Client: The target is a YhbY family RNA-binding protein from a Betaproteobacteria bacterium: MSAISPAERRALKARAQALDPVVLIGHDGLTAAVVAEIERALAAHELIKVRAGGMAREARALAMAEICERTGAAPVHSIGKVLLLWKENPQKREAERRRARALAAPIRSERPGSRSSSPPRGSAPRPGRRRTSR

The starting binder is a nanobody: QVQLQESGGGLVQAGGSLRLSCAASGRTSSIALMGWYRQAPGKERELVATIIRGSPPRYADSVRGRFTIARDNAKNTVYLQMNSLNPEDTAVYYCNAKTLNLPTLRVNSYWGQGTQVTVSS

Predicted structure:
Amino acid sequence: MSAISPAERRALKARAQALDPVVLIGHDGLTAAVVAEIERALAAHELIKVRAGGMAREARALAMAEICERTGAAPVHSIGKVLLLWKENPQKREAERRRARALAAPIRSERPGSRSSSPPRGSAPRPGRRRTSR
Amino acid sequence: QVQLQESGGGLVQAGGSLRLSCAASGRTSSIALMGWYRQAPGKERELVATIIRGSPPRYADSVRGRFTIARDNAKNTVYLQMNSLNPEDTAVYYCNAKTLNLPTLRVNSYWGQGTQVTVSS
Repeated sequence: MSAISPAERRALKARAQALDPVVLIGHDGLTAAVVAEIERALAAHELIKVRAGGMAREARALAMAEICERTGAAPVHSIGKVLLLWKENPQKREAERRRARALAAPIRSERPGSRSSSPPRGSAPRPGRRRTSR
Repeated sequence: QVQLQESGGGLVQAGGSLRLSCAASGRTSSIALMGWYRQAPGKERELVATIIRGSPPRYADSVRGRFTIARDNAKNTVYLQMNSLNPEDTAVYYCNAKTLNLPTLRVNSYWGQGTQVTVSS
């Protein structure tokens, strides 16, 4: 479990204001399936909201600790019945840096037969595969 | 099914220090929170300090800066270091542990028998 600084916490809270919850803890509780869903959401988005409706405040605090222990996420904030979690994904960050460099690269003059790929939006396809859809 | 055993209480002069210990046994892997409460004669039991696994400690205002809670997960033990004690800290100190049932999300609470702390002026 990694700790985050007060400054990082404030920045993450600000980023989270527009987010919608992506995982729900339902009536069956904190199951292995729910934990796996949280792990996948963290890998995809790094910063996520989990809805913990139907729990008392004390139970939500303990559930936050359990989720963070099992997933390796950092607890960022808890407001109402929503838990805010953060887990850095270095592979996702590297892919984003690669995409940003590609979008900033100078546009080259047309050349016959070029197969240098066009950058996609959203999830990047792997190099050497189909390119650019609209 | 958690059992708690406190130790370390006693008589101390004002300004002195004590360290309380609470050893947990039974289903200790399920313990999410450990903490200390105290009850002075004629008063309600009040929170002193808690520590949730993976989170910073929390303290009552009356003890902040003077008391420190620490958890030794290998020994399933929580400690309360009490410094700068004054007569108002005189109380029975109770260890508390809480577990979260993952399927039902219910919280269970377990208590020790208590240990007396007496601070003389």

All structures and outcomes here are computed predictions, not measurements.

Numbering each chain sequentially, is changing the binder's isoleucine 52 to phenylalanine and arginine 53 to histidine bad news for binding?

Consultant: Yes, very bad news in the prediction. In the starting design, our baseline, these CDR2 residues grip a target helix: Ile52 rests on Leu62, and Arg53 forms a salt bridge with Glu66. The variant has no reliable placement. Extra bulk or the loss of a dependable positive charge could be responsible.

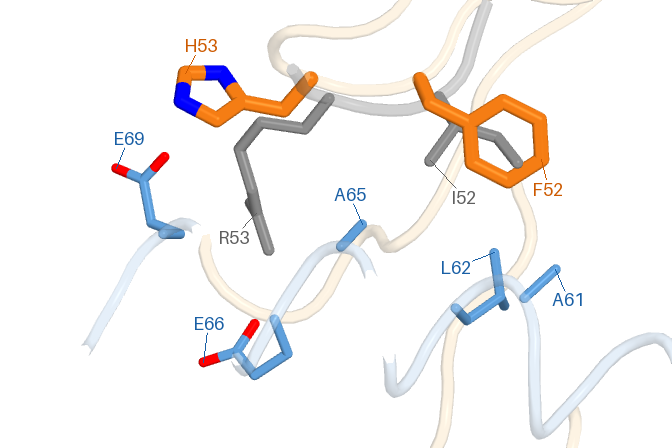
Isoleucine 52 to phenylalanine and arginine 53 to histidine, overlaid on the earlier pose near target Leu62, Glu66 and Glu69, with old side chains gray, new ones orange and target residues blue. Only one of the repeated predictions is pictured each time, with dashes for its possible hydrogen bonds; the discussion ignores those that don't recur across predictions.

Client: What is the expected outcome of leucine 102 to asparagine?

Consultant: Binding is likely much impaired. In CDR3, Leu102 makes a backbone-to-backbone hydrogen bond with the target's Leu30 and lies against Leu30 and Glu66. Asparagine could keep that bond in principle, yet no convincing complex emerges, suggesting that the greasy side chain matters.

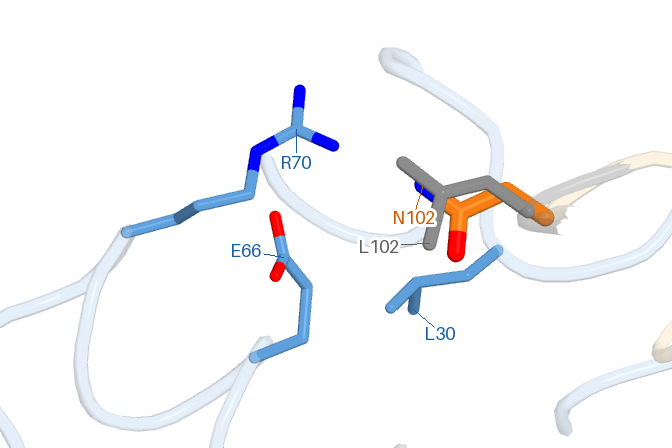
Leucine 102 to asparagine, overlaid on the earlier pose beside target Leu30, Glu66 and Arg70.

Client: Should threonine 99 to serine be considered a gain-of-binding substitution?

Consultant: Yes, it gains predicted binding and becomes the baseline. Either residue at this CDR3 position only grazes the target's Leu62, and the binder's Ile52 loses its packing there, so the contacts don't explain the gain.

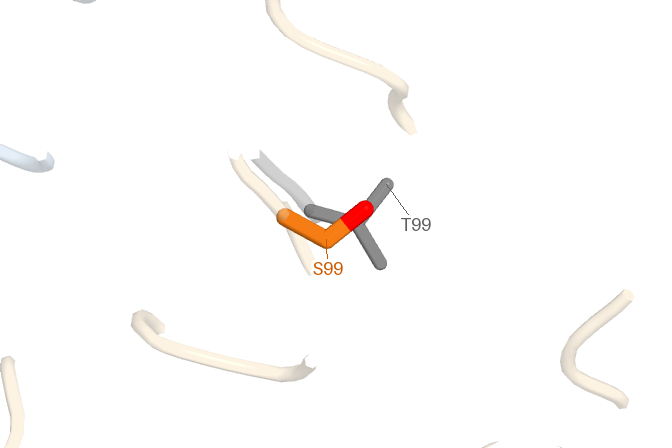
Threonine 99 to serine, with no target residue close enough to be drawn.

Client: Is arginine 53 to leucine, with leucine 102 to phenylalanine, bad news?

Consultant: Yes, predicted binding falls steeply. In this baseline, Arg53 leans on the target's Glu69 and pairs with its charge. Leucine cannot form that salt bridge, and a rigid ring at 102 may fit poorly against the target's Leu30 and Glu66. The variant docks unreliably, and either substitution could be why.

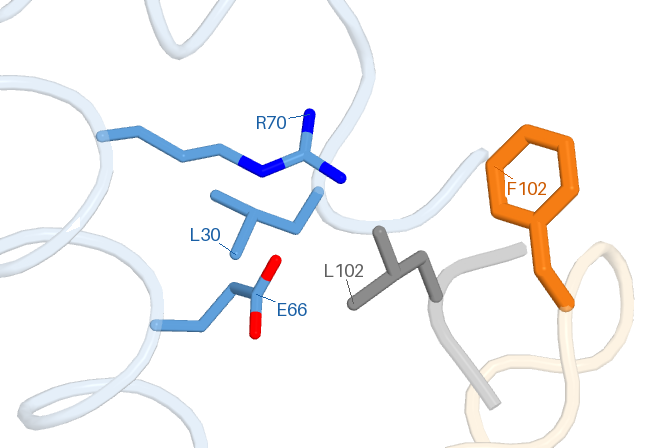
Leucine 102 to phenylalanine, overlaid on the earlier pose near target Leu30, Glu66 and Arg70.

Client: What do you expect from arginine 53 to glycine with leucine 102 to threonine?

Consultant: Likely far weaker binding than the baseline, with no dependable pose. Glycine gives up the salt bridge to the target's Glu69, while the shorter, more polar threonine probably covers its Leu30 less well. This step cannot separate the two effects.

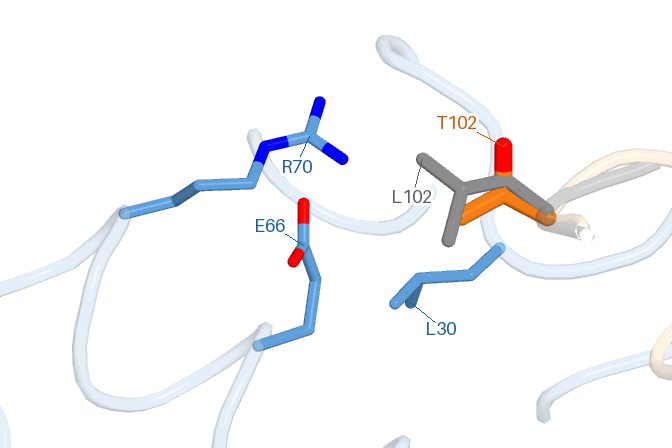
Leucine 102 to threonine, with target Leu30, Glu66 and Arg70.

Client: Does leucine 100 to glutamate gain binding?

Consultant: No, it loses heavily in the prediction. The binder's Leu100, in CDR3, nestles against Ala59, Leu62 and Ala63, a nonpolar patch on the target helix. Glutamate yields no settled complex, plausibly because burying a charge there strips away its water without offering a partner.

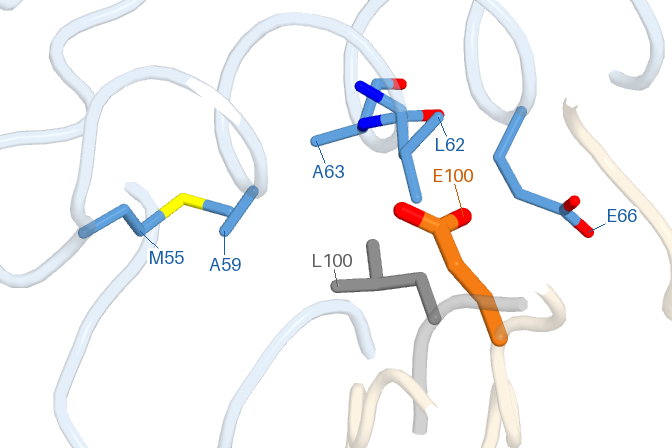
Leucine 100 to glutamate, overlaid on the earlier pose near target Ala59, Leu62, Ala63 and Glu66.

Client: Would arginine 53 to alanine plus leucine 105 to phenylalanine be bad news?

Consultant: Yes, the predicted loss is large, and the binder's position becomes uncertain. Alanine removes the salt bridge to the target's Glu69. Leu105, in CDR3, fits against the target's loop residues Gly29 and Met55, where a ring may be too bulky. Neither substitution can be blamed individually.

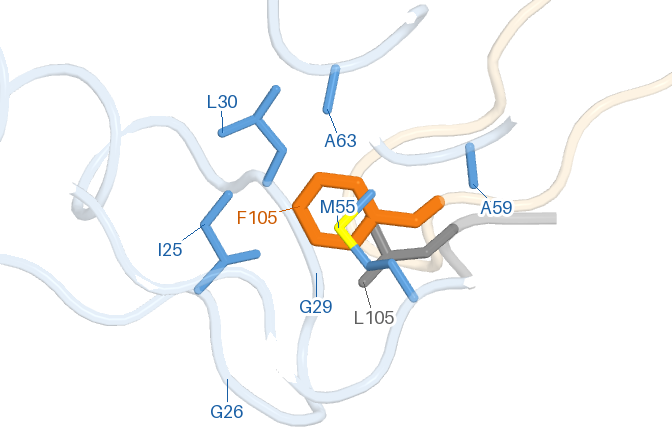
Leucine 105 to phenylalanine, overlaid on the earlier pose near target Ile25, Gly29 and Met55.

Client: Give me the expected outcome of glycine 54 to phenylalanine.

Consultant: Binding is likely much worse than the baseline's. Gly54, in CDR2, only brushes the target's Met1 and Pro75, whereas the ring presses on Met1, Cys68, Glu69 and Pro75. The added contact doesn't account for the loss, and we keep glycine.

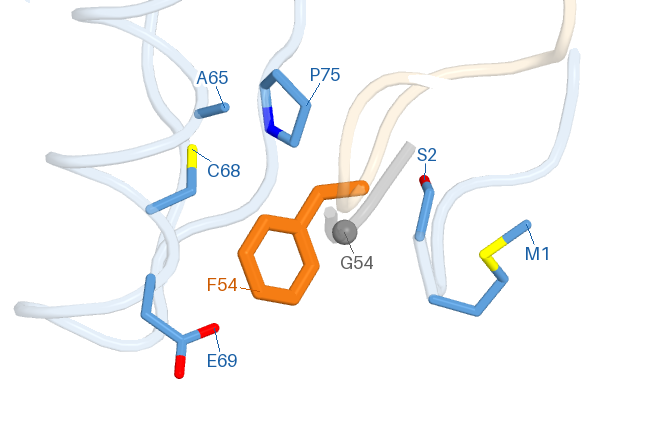
Glycine 54 to phenylalanine, with target Met1, Cys68, Glu69 and Pro75.

Client: Is isoleucine 31 to threonine, with proline 103 to arginine, a gain-of-binding variant?

Consultant: Yes, it gains in the prediction, and both substitutions join Ser99 in the baseline. Position 31, in CDR1, has no steady target contact either way, and position 103, in CDR3, just skims the target's His27, Asp28 and Gly29 before and after. Elsewhere, the binder's Ile52 now packs against Ala61, Leu62 and Ala65, while its Ala32 stops packing on Leu62 and its Arg53 on Glu69. The binder may sit better on the helix, but neither substitution can be credited alone.

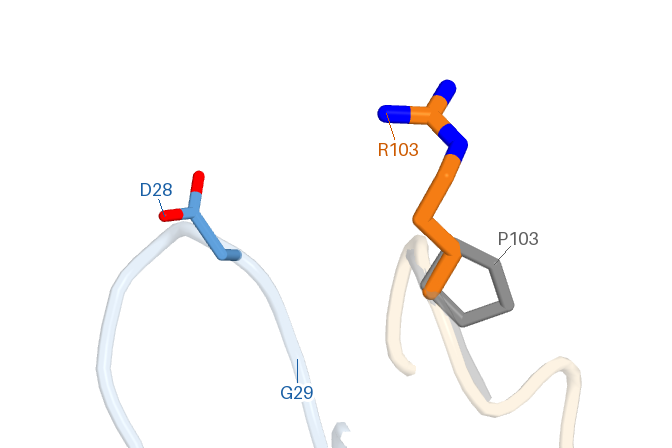
Proline 103 to arginine, beside target Asp28 and Gly29.

Client: Is it bad news to change serine 99 to alanine and leucine 100 to glutamine?

Consultant: Yes, very bad for predicted binding, with no trustworthy pose. Ser99 hardly reaches the target's Leu62, whereas Leu100 covers Ala59, Leu62 and Ala63. A polar amide on that patch is the likelier culprit, though alanine may contribute.

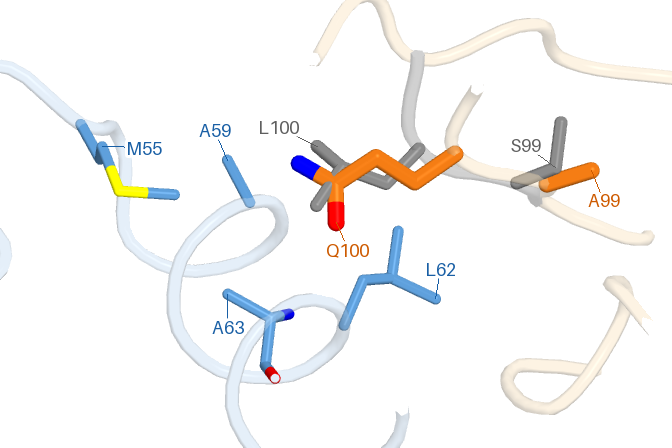
Leucine 100 to glutamine and serine 99 to alanine, overlaid on the earlier pose near target Ala59, Leu62 and Ala63.

Client: What is expected of leucine 100 to glutamate on this baseline?

Consultant: Binding is again likely to be severely impaired. Leucine's packing on the target's Ala59, Leu62 and Ala63 gives way to an unresolved placement. Getting this result in both backgrounds supports the idea that the patch tolerates a carboxylate poorly.

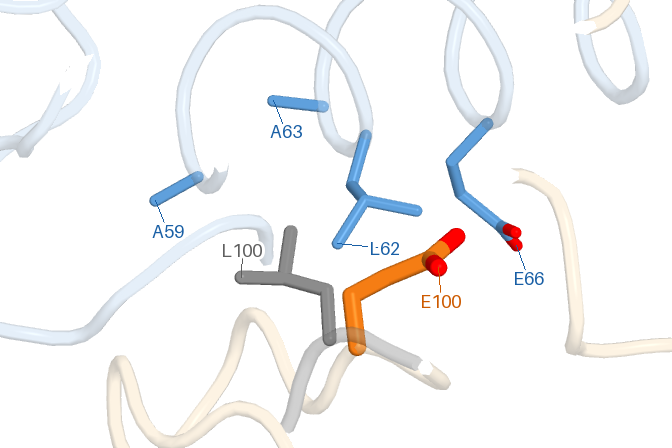
Leucine 100 to glutamate, overlaid on the earlier pose beside target Ala59, Leu62, Ala63 and Glu66.

Client: Should leucine 100 to phenylalanine count as a gain?

Consultant: No, it loses a great deal of predicted binding. The ring still meets the target's Ala59, Leu62 and Ala63, but the binder's Leu33 comes off Leu62, and its Ile52 off Ala61 and Leu62. The larger side chain may prop its neighbors away from the helix, so being hydrophobic seems insufficient.

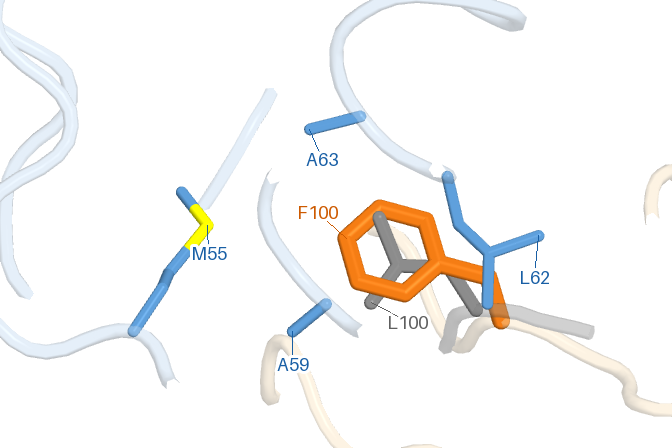
Leucine 100 to phenylalanine, with target Met55, Ala59, Leu62 and Ala63.

Client: Is isoleucine 52 to valine, with serine 99 to glycine, bad news?

Consultant: Yes, predicted binding drops, though less drastically. Ile52 sits snugly on the target's Ala61, Leu62 and Ala65, while valine, a carbon shorter, only grazes the alanines. Gly99 brushes Leu62 as serine does. Lost packing is a plausible cause, but glycine could also loosen CDR3.

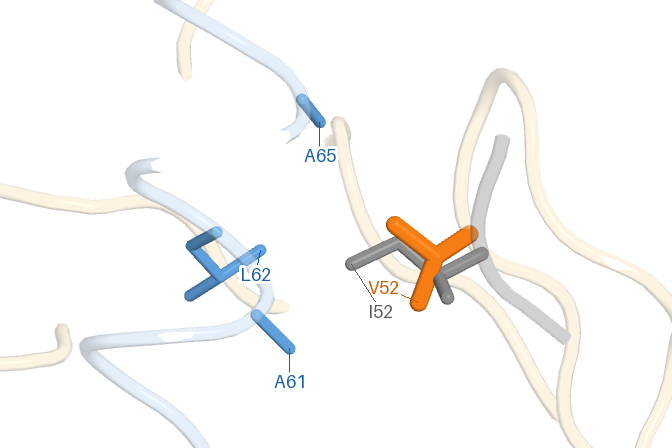
Isoleucine 52 to valine, with target Ala61, Leu62 and Ala65.

Client: What is the expected outcome of glycine 54 to phenylalanine on the current baseline?

Consultant: Binding is likely improved, and this becomes the baseline. Glycine scarcely reaches the target's Pro75, while the ring lies on Ala65, Cys68, Glu69 and Pro75. Compared with the earlier attempt, it contacts Ala65 instead of Met1. With Thr31 and Arg103 present, the binder may place the ring better on this largely nonpolar surface.

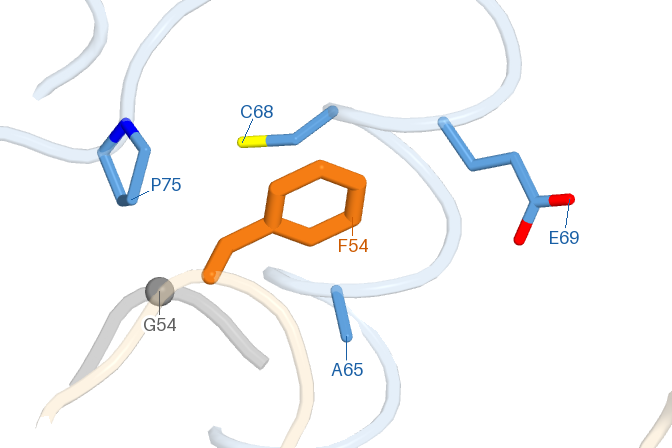
Glycine 54 to phenylalanine, with target Ala65, Cys68, Glu69 and Pro75.

Client: With Phe54 in place, does leucine 100 to phenylalanine gain binding?

Consultant: No, it loses predicted binding, though less than before, so leucine stays. The ring keeps the contacts with the target's Ala59, Leu62 and Ala63, but the binder's Val107 stops packing against Glu58. Again, the extra bulk seems to disturb a neighbor.

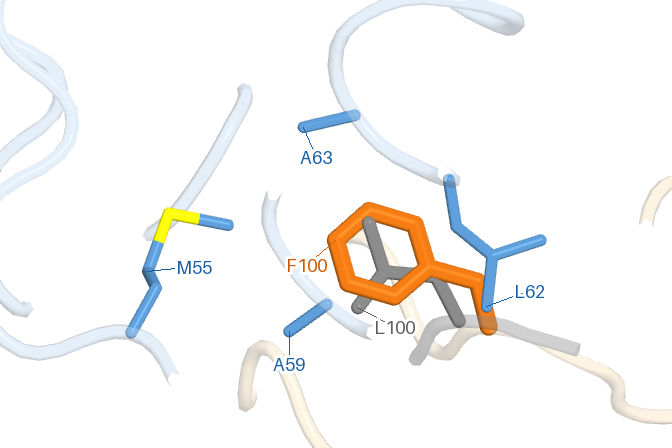
Leucine 100 to phenylalanine, beside target Met55, Ala59, Leu62 and Ala63.

Client: Which design is best overall?

Consultant: The one carrying Thr31, Phe54, Ser99 and Arg103. Its interface is confidently modelled, and its predicted binding is far better than the starting design's.

Its sequence is: QVQLQESGGGLVQAGGSLRLSCAASGRTSSTALMGWYRQAPGKERELVATIIRFSPPRYADSVRGRFTIARDNAKNTVYLQMNSLNPEDTAVYYCNAKSLNLRTLRVNSYWGQGTQVTVSS

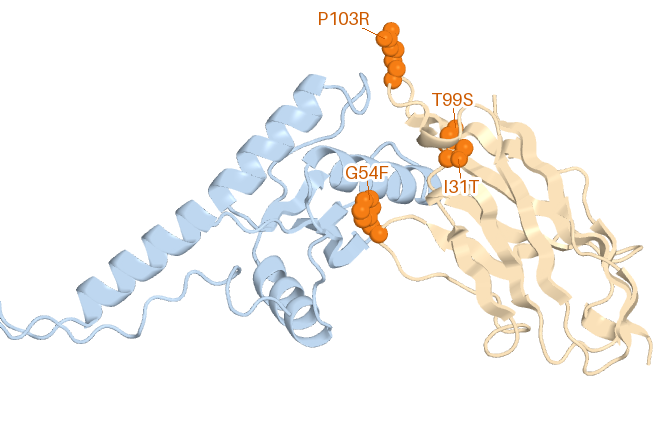
The whole final complex, with the target pale blue, the binder pale orange and side chains that differ from the start as orange spheres.

Client: What does this target want from a binder?

Consultant: The predictions favor close-fitting aliphatic side chains around its helix. The binder's Leu33, Ile52, Leu100 and Val107 converge on the target's Leu62, and all but Leu33 also cover nearby alanines. Binder Leu102 packs and hydrogen-bonds with the target's Leu30, and binder Leu105 meets Ile25, Gly29 and Met55.

Positive side chains complement the target's glutamates, with binder Lys98 at Glu58 and Arg53 at Glu69. Every variant lacking Arg53 fares badly, though each has another substitution too. The binder's Arg58 lies near the target's Arg57, a possible repulsion that remains untested.

Serine is favored over threonine at binder position 99, and phenylalanine at 54 only with Thr31 and Arg103 present. The predictions argue against glutamate or phenylalanine at 100 and asparagine at 102. Less certainly, because the evidence comes from paired substitutions, they discourage glutamine at 100, resizing Ile52, threonine at 102, and rings at 102 or 105.